# Minibinder variants against an archaeal protein-glutamate methylesterase/protein-glutamine glutaminase

The target is a protein-glutamate methylesterase/protein-glutamine glutaminase from Archaea, possibly a single domain of it. The binder is a 66-residue minibinder.

Target sequence: MTKTVMVVDDVPDVLTSIVQILDANRYKTIKAKDGQECLEELKVEIPDVILLDIMMPGLTTQEILDNIDRDRRLAEVKIIFMTAIHLLEAEERGLLASQRVVGFIEKPFSIKRMLDAIEKNT

Starting binder sequence: PSLTRKEFDREFRKLAKEFGITDFKAPDEAFLYLINVVNLREGYGSPKAKEMRRLSKIYLEFIKMQ

Computed backbone of the complex, before any changes:
Amino acid sequence: MTKTVMVVDDVPDVLTSIVQILDANRYKTIKAKDGQECLEELKVEIPDVILLDIMMPGLTTQEILDNIDRDRRLAEVKIIFMTAIHLLEAEERGLLASQRVVGFIEKPFSIKRMLDAIEKNT
Amino acid sequence: PSLTRKEFDREFRKLAKEFGITDFKAPDEAFLYLINVVNLREGYGSPKAKEMRRLSKIYLEFIKMQ
């Protein structure tokens, strides 16, 4: 069964590369360049997991989480953060408190680190 | 692709070395790592990010051919 991964990152090179690597590894992908686009795409298609960058302009990470939490269609959606901010800072901001957050990948990271995190949580 | 796999490996390792990334057997191991490092340190519009972007397109073509 093909798993669907949404990738949310505002750096075009990162977004494009991750999407194409996931496609090559037999995942279906949904891409979003920011939080607003993320929430719009979630109205159309429900992924199994979201790779979510924290350091994006626009909607805050907490606003994105709150919107997902309010949507019962998204109850089973898991989140893996991928970000340049340090794990300790994310904990201090309360971003890791939600049970839907199942992973945290600090940038920079490898293809293997990313694929392992996705496989573990899908 | 505009480069052979051997030519790509050489150019990739040259760029990676500029960012202190040398301990890998094949570009696959360092590819996303290098993209992230270059963009984090230099910024998307920088000359090094543009150089990495060219190499990224070539690498992704190799993946599609597999």

The site combines target V11 and the helix from P12 to A24 with the K107 to S110 loop and the helical residues I111, K112 and M114. The binder meets it mainly through helices 2 and 3. All structures and binding outcomes here are computational predictions, and none comes from an assay. Each variant is compared with the parent sequence, meaning the best design up to that point.

## D28->L

Binder D28, in helix 2, only grazes target I111. Following D28->L, predicted binding is reduced. The variant has no reliable modelled pose, but the result suggests that this position suits a small polar side chain.

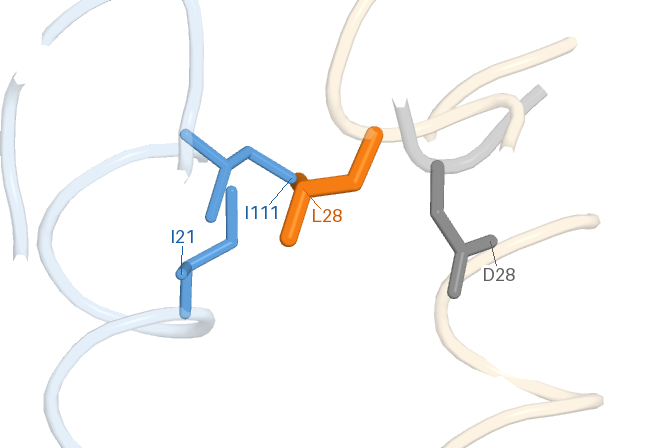
D28->L laid onto the parent's pose, with the old side chain gray, the new one orange and target I21 and I111 blue. Each close-up shows one of several predicted models, with close polar atoms joined by dashes; a bond that most other predictions lack is treated as absent in the text.

## Y59->V

Binder Y59, in helix 3, rests against target I111. For the Y59->V variant, the computed strength of binding shrinks. No clear pose emerges, and valine may be too short to cover I111 as the ring does.

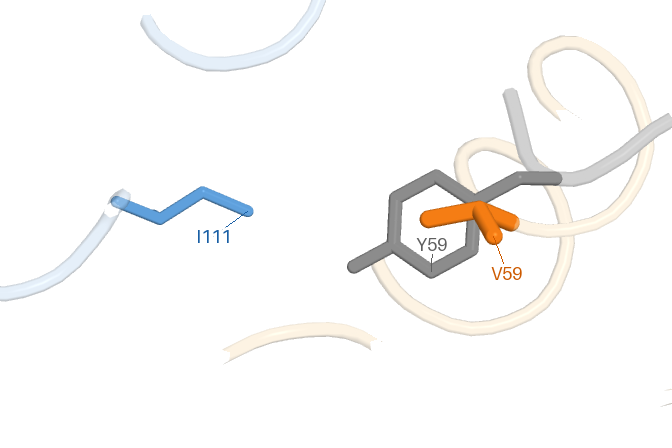
Y59->V beside target I111.

## L32->F

Binder L32, in helix 2, sits among target I18, I21, F109, S110, I111 and M114. Consider L32->F, which worsens predicted binding. The complex cannot be modelled with confidence, perhaps because a rigid ring overfills this largely hydrophobic pocket.

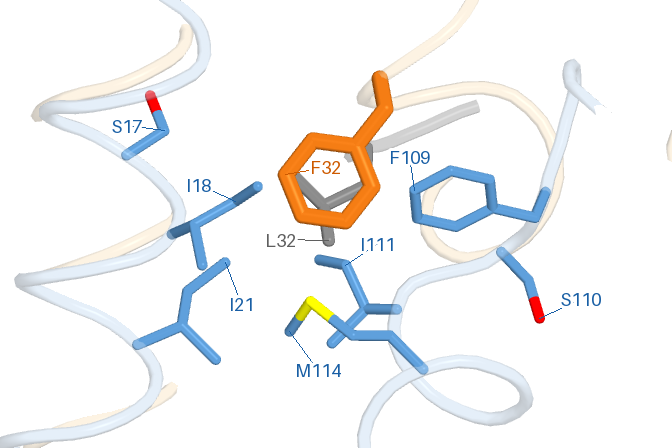
L32->F among target I18, I21, F109, I111 and M114.

## Y33->Q

Binder Y33, in helix 2, lies against target P108 and F109, and its backbone hydrogen-bonds to that of F109. Taken alone, the Y33->Q variant is expected to bind less tightly than the parent sequence. Its placement is uncertain, but glutamine probably offers the target loop a poorer packing surface than a flat ring.

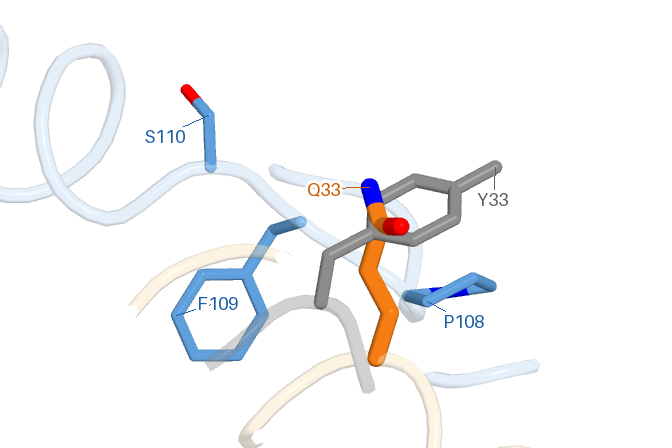
Y33->Q next to target P108, F109 and S110.

## I35->F

The I35->F variant alters a helix 2 residue that touches target D13 and V14. Toward the target, it is predicted to be the weaker binder. It has no dependable pose, and phenylalanine may be too bulky to lie against the target helix.

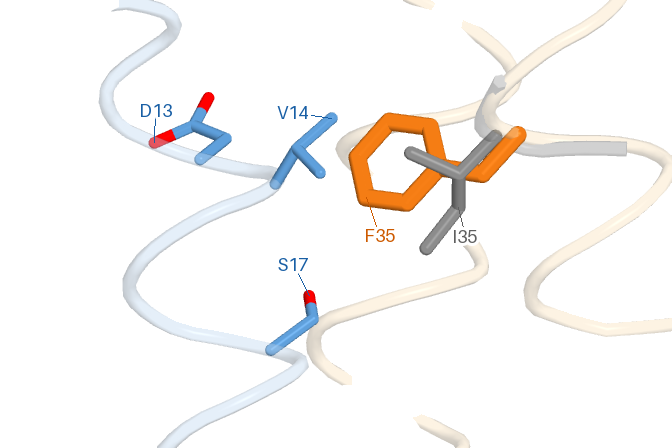
I35->F facing target D13, V14 and S17.

## L32->M

Binder L32 occupies the pocket around target I18, F109 and I111. Following L32->M, predicted binding is essentially unaltered, and leucine stays. Methionine keeps the pocket contacts except target M114, so a flexible chain seems to fit where phenylalanine does not.

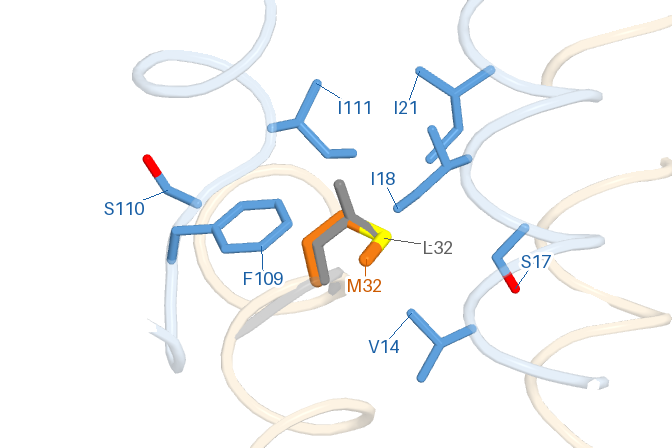
L32->M surrounded by target I18, I21, F109, S110 and I111.

## I35->G

Glycine removes the binder side chain that meets target D13 and V14. For the I35->G variant, modelled binding weakens. No pose is well defined; the likely costs are lost packing and a less stable helix 2.

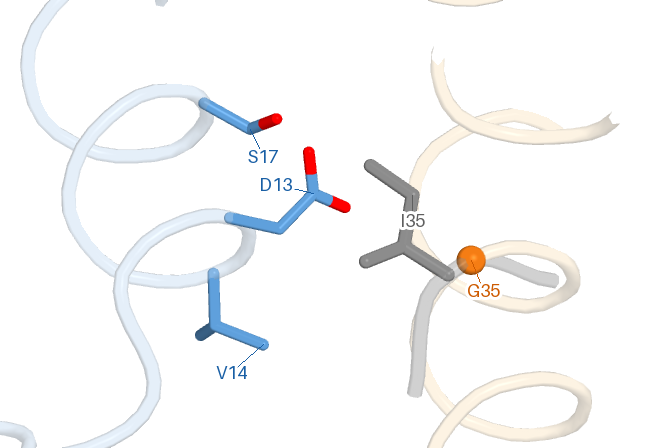
I35->G opposite target D13, V14 and S17.

## Y33->W

Binder Y33 contacts target P108 and F109. Consider Y33->W, which tends to leave predicted binding alone and is not kept. Tryptophan holds P108 but loses the packing and backbone hydrogen bond with F109. Binder L32 also parts from target I21 and S110, and binder N36 from target K107. Binder D28 may compensate, as it settles against target I111 and hydrogen-bonds to the backbone of I111 and K112.

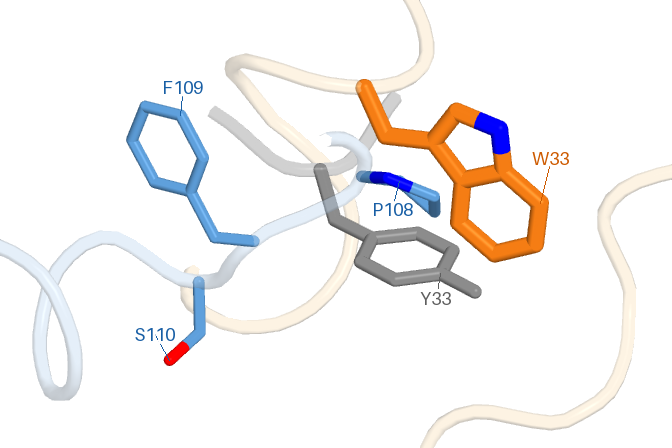
Y33->W alongside target P108, F109 and S110.

## L40->K

Binder L40, in helix 2, leans on target K107. Taken alone, the L40->K variant is expected to bind more tightly, and it becomes the parent sequence. Lysine forms a salt bridge with target D10 and touches V11, so its charged tip and nonpolar stem plausibly both help. Binder D28 gains packing on target I111 and hydrogen bonds to the backbone of I111 and K112. Binder F31 and L32 lose target I21, and L32 also loses S110.

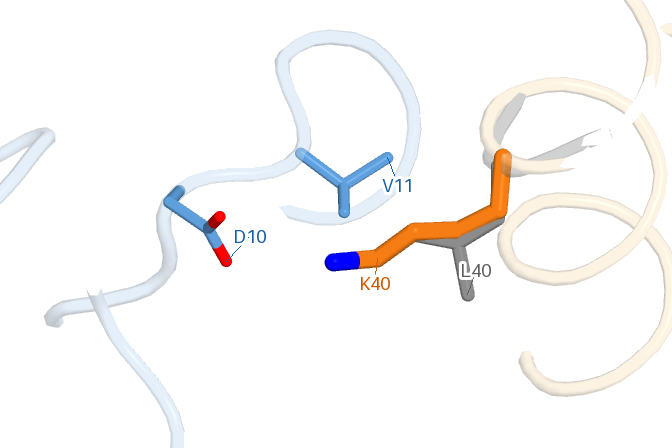
L40->K near target D10 and V11, with the old binder laid onto the new pose.

## F31->Y

The F31->Y variant adds a hydroxyl to a helix 2 ring that contacts target I111. It is computed to be the weaker binder. Tyrosine keeps I111 and reaches target S17, while binder D28 loses its hydrogen bond to the target K112 backbone. Partly burying the hydroxyl may cost more than the added contact returns.

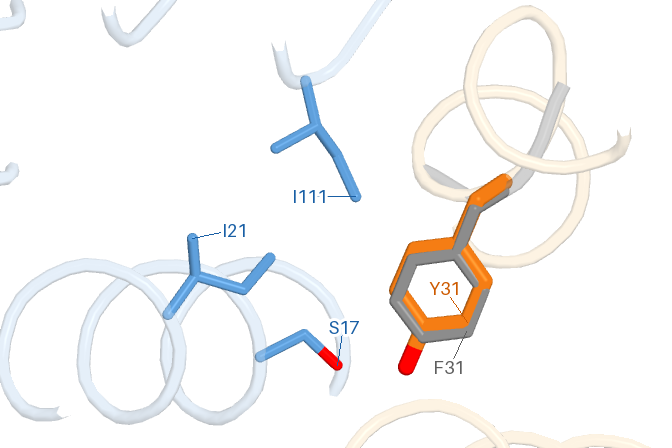
F31->Y with target S17, I21 and I111.

## K40->Y

Binder K40 pairs with target D10 and touches V11. Following K40->Y, predicted binding is greatly reduced. No trustworthy pose remains. Tyrosine cannot form the salt bridge, and its ring may also crowd the site.

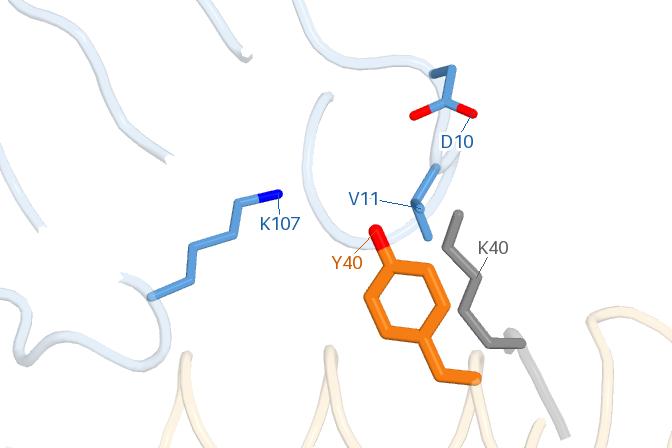
K40->Y near target D10, V11 and K107.

## L60->I

Binder L60, in helix 3, lies on target Q20 and I21. For the L60->I variant, the predicted strength of binding grows markedly, and the mutation joins K40 in the parent sequence. Isoleucine touches the same residues, while binder F31 regains target I21 and binder N36 meets target V14. Branching nearer the backbone may seat both helices better, though the contacts hardly explain so large a gain.

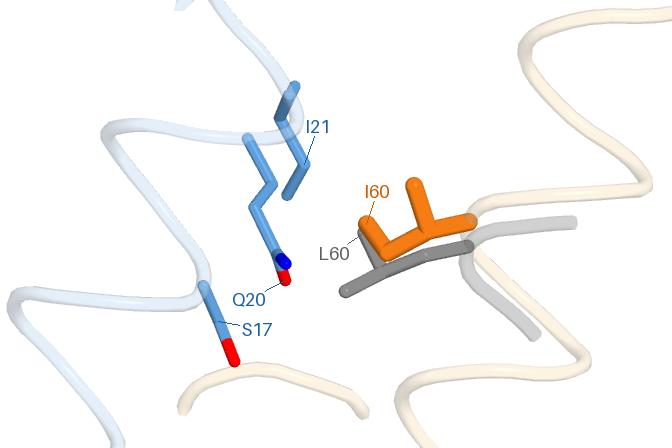
L60->I against target S17, Q20 and I21.

## Y59->K

Binder Y59 covers target I111. Consider Y59->K, which sharply worsens modelled binding. Lysine scarcely reaches I111, binder D28 loses its hydrogen bond to target K112, and binder N36 leaves target V14. Together with the valine result, this suggests that I111 needs a broad ring at this position.

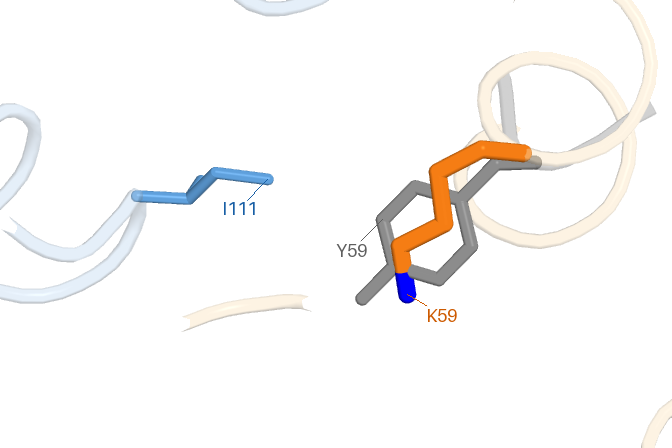
Y59->K next to target I111.

## N36->I

Binder N36, in helix 2, now touches target V14. Taken alone, the N36->I variant is expected to bind far less tightly than the parent sequence. Its pose is unresolved, but a branched nonpolar side chain may sit badly near the charge of target K107.

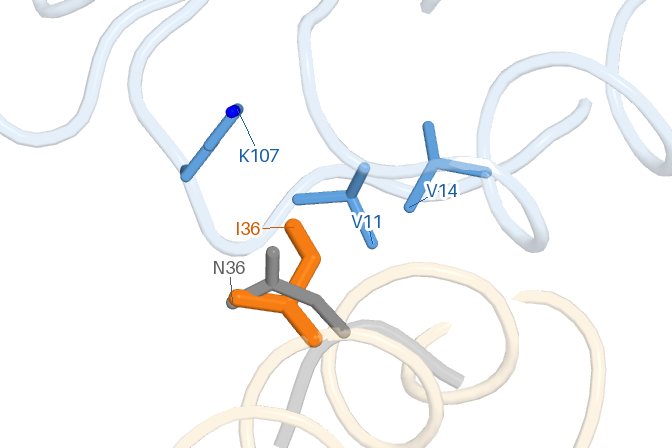
N36->I among target V11, V14 and K107.

## K64->M

The K64->M variant changes a helix 3 residue that just brushes target A24. It is predicted to be much the weaker binder. Methionine makes equally little contact, and binder N36 loses target V14. These small changes do not explain the drop, although the lost charge could matter.

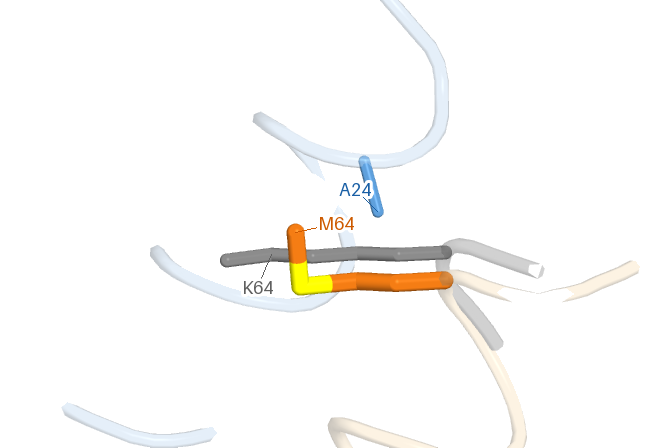
K64->M beside target A24.

## I35->M

Binder I35 sits against target D13 and V14. Following I35->M, computed binding is strongly reduced. Methionine keeps both contacts, binder S56 gains a hydrogen bond to target S17, and target I21 exchanges binder F31 for binder I63. Since phenylalanine and glycine also fare worse, the compact branched shape of isoleucine appears to matter.

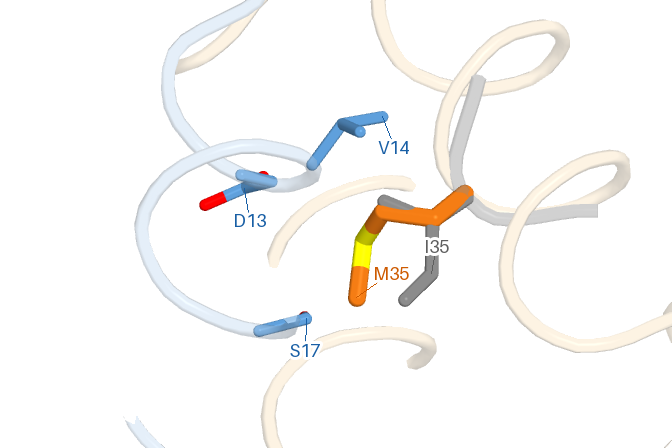
I35->M with target D13, V14 and S17.

## N36->E

Binder N36 contacts target V14 in the parent sequence. For the N36->E variant, the predicted strength of binding grows, and the mutation is carried forward. Glutamate lies against target K107 and forms a salt bridge with it, while binder I63 gains target I21. Charge pairing, which neither asparagine nor isoleucine can supply, is the likely benefit.

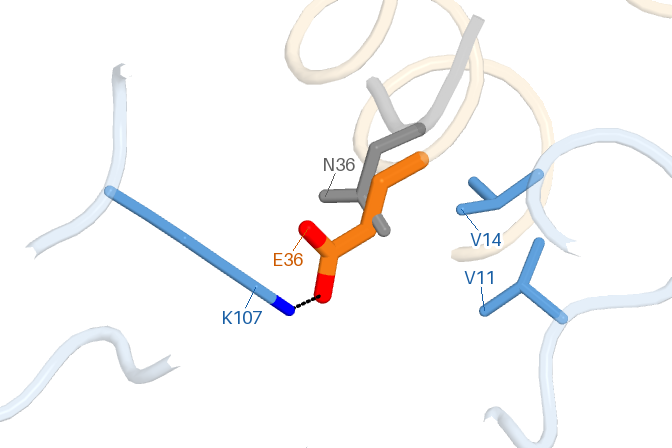
N36->E near target V11, V14 and K107.

## F31->H

Binder F31 rests on target I111. Consider F31->H, which worsens predicted binding severely. Histidine still touches I111, so the contacts give no explanation. As with tyrosine, a more polar ring may be unwelcome on this hydrophobic patch.

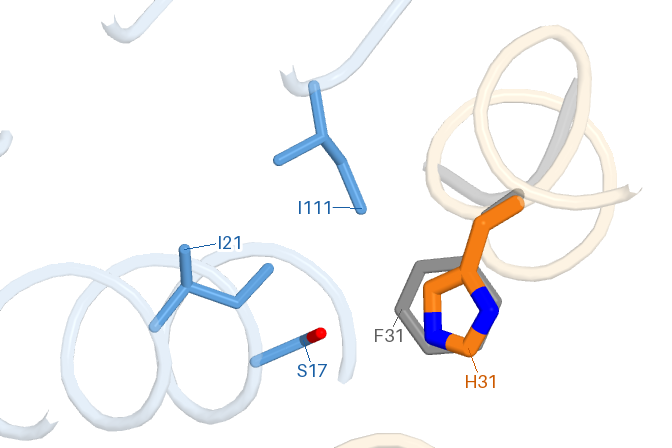
F31->H facing target S17, I21 and I111.

## P1->M

Binder P1, in the N-terminal loop, has no lasting contact with the target. By prediction, the P1->M variant may well bind as tightly as the parent sequence, which stays unchanged. Methionine makes no steady contact either, probably because the terminus lies away from the site.

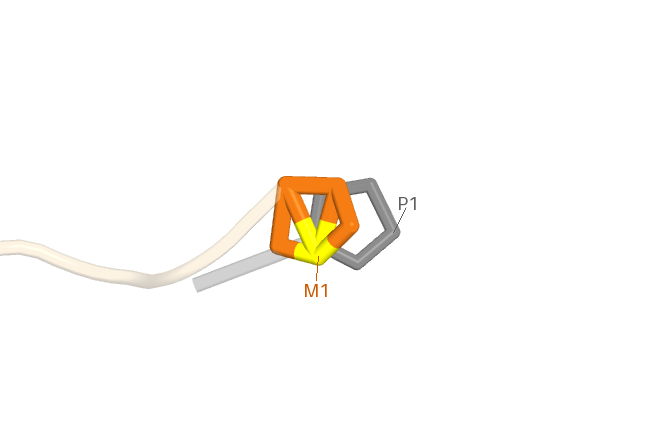
P1->M, with no target residue close enough to draw.

## The resulting design

The best design carries L40->K, L60->I and N36->E, and its predicted binding is far better than that of the start. Its interface is modelled with confidence. In that model binder K40 still touches target V11, but the salt bridge to D10 no longer appears.

Final binder sequence: PSLTRKEFDREFRKLAKEFGITDFKAPDEAFLYLIEVVNKREGYGSPKAKEMRRLSKIYIEFIKMQ

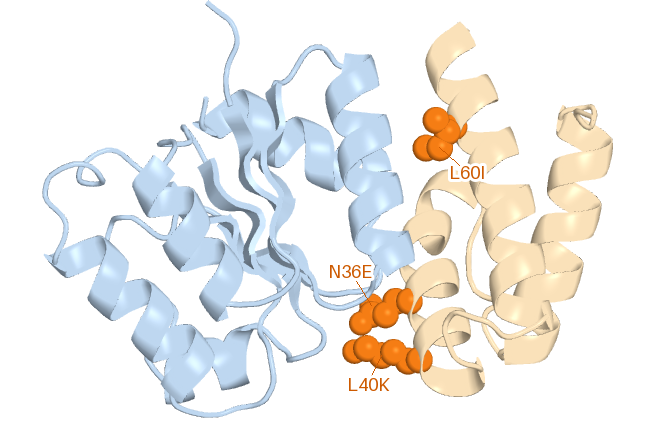
The whole final complex, with the target pale blue, the binder pale orange and the mutated side chains E36, K40 and I60 as orange spheres.

## What this target wants from a binder

The predictions favor a closely fitted hydrophobic centre. Binder position 32 takes leucine or methionine in the pocket of target I18, F109 and I111, with binder F31 and Y59 flanking I111. Position 33 suits tyrosine or tryptophan over target P108. Isoleucine is preferred at 35, against target D13 and V14, and at 60, against target Q20 and I21.

Around that centre, they favor complementary polar groups: binder D28 at the backbone of target I111, E36 opposite target K107, and K40 near target D10 and V11. Binder N39, Y44 and R53 gather around target D13, and binder I63 touches target I21, though no variant tests these positions.

The predictions disfavor more polar rings at binder position 31, phenylalanine at 32 or 35, glycine or methionine at 35, and loss of the ring at 33 or 59. They also argue against the more hydrophobic replacements tried at 28, 36, 40 and 64.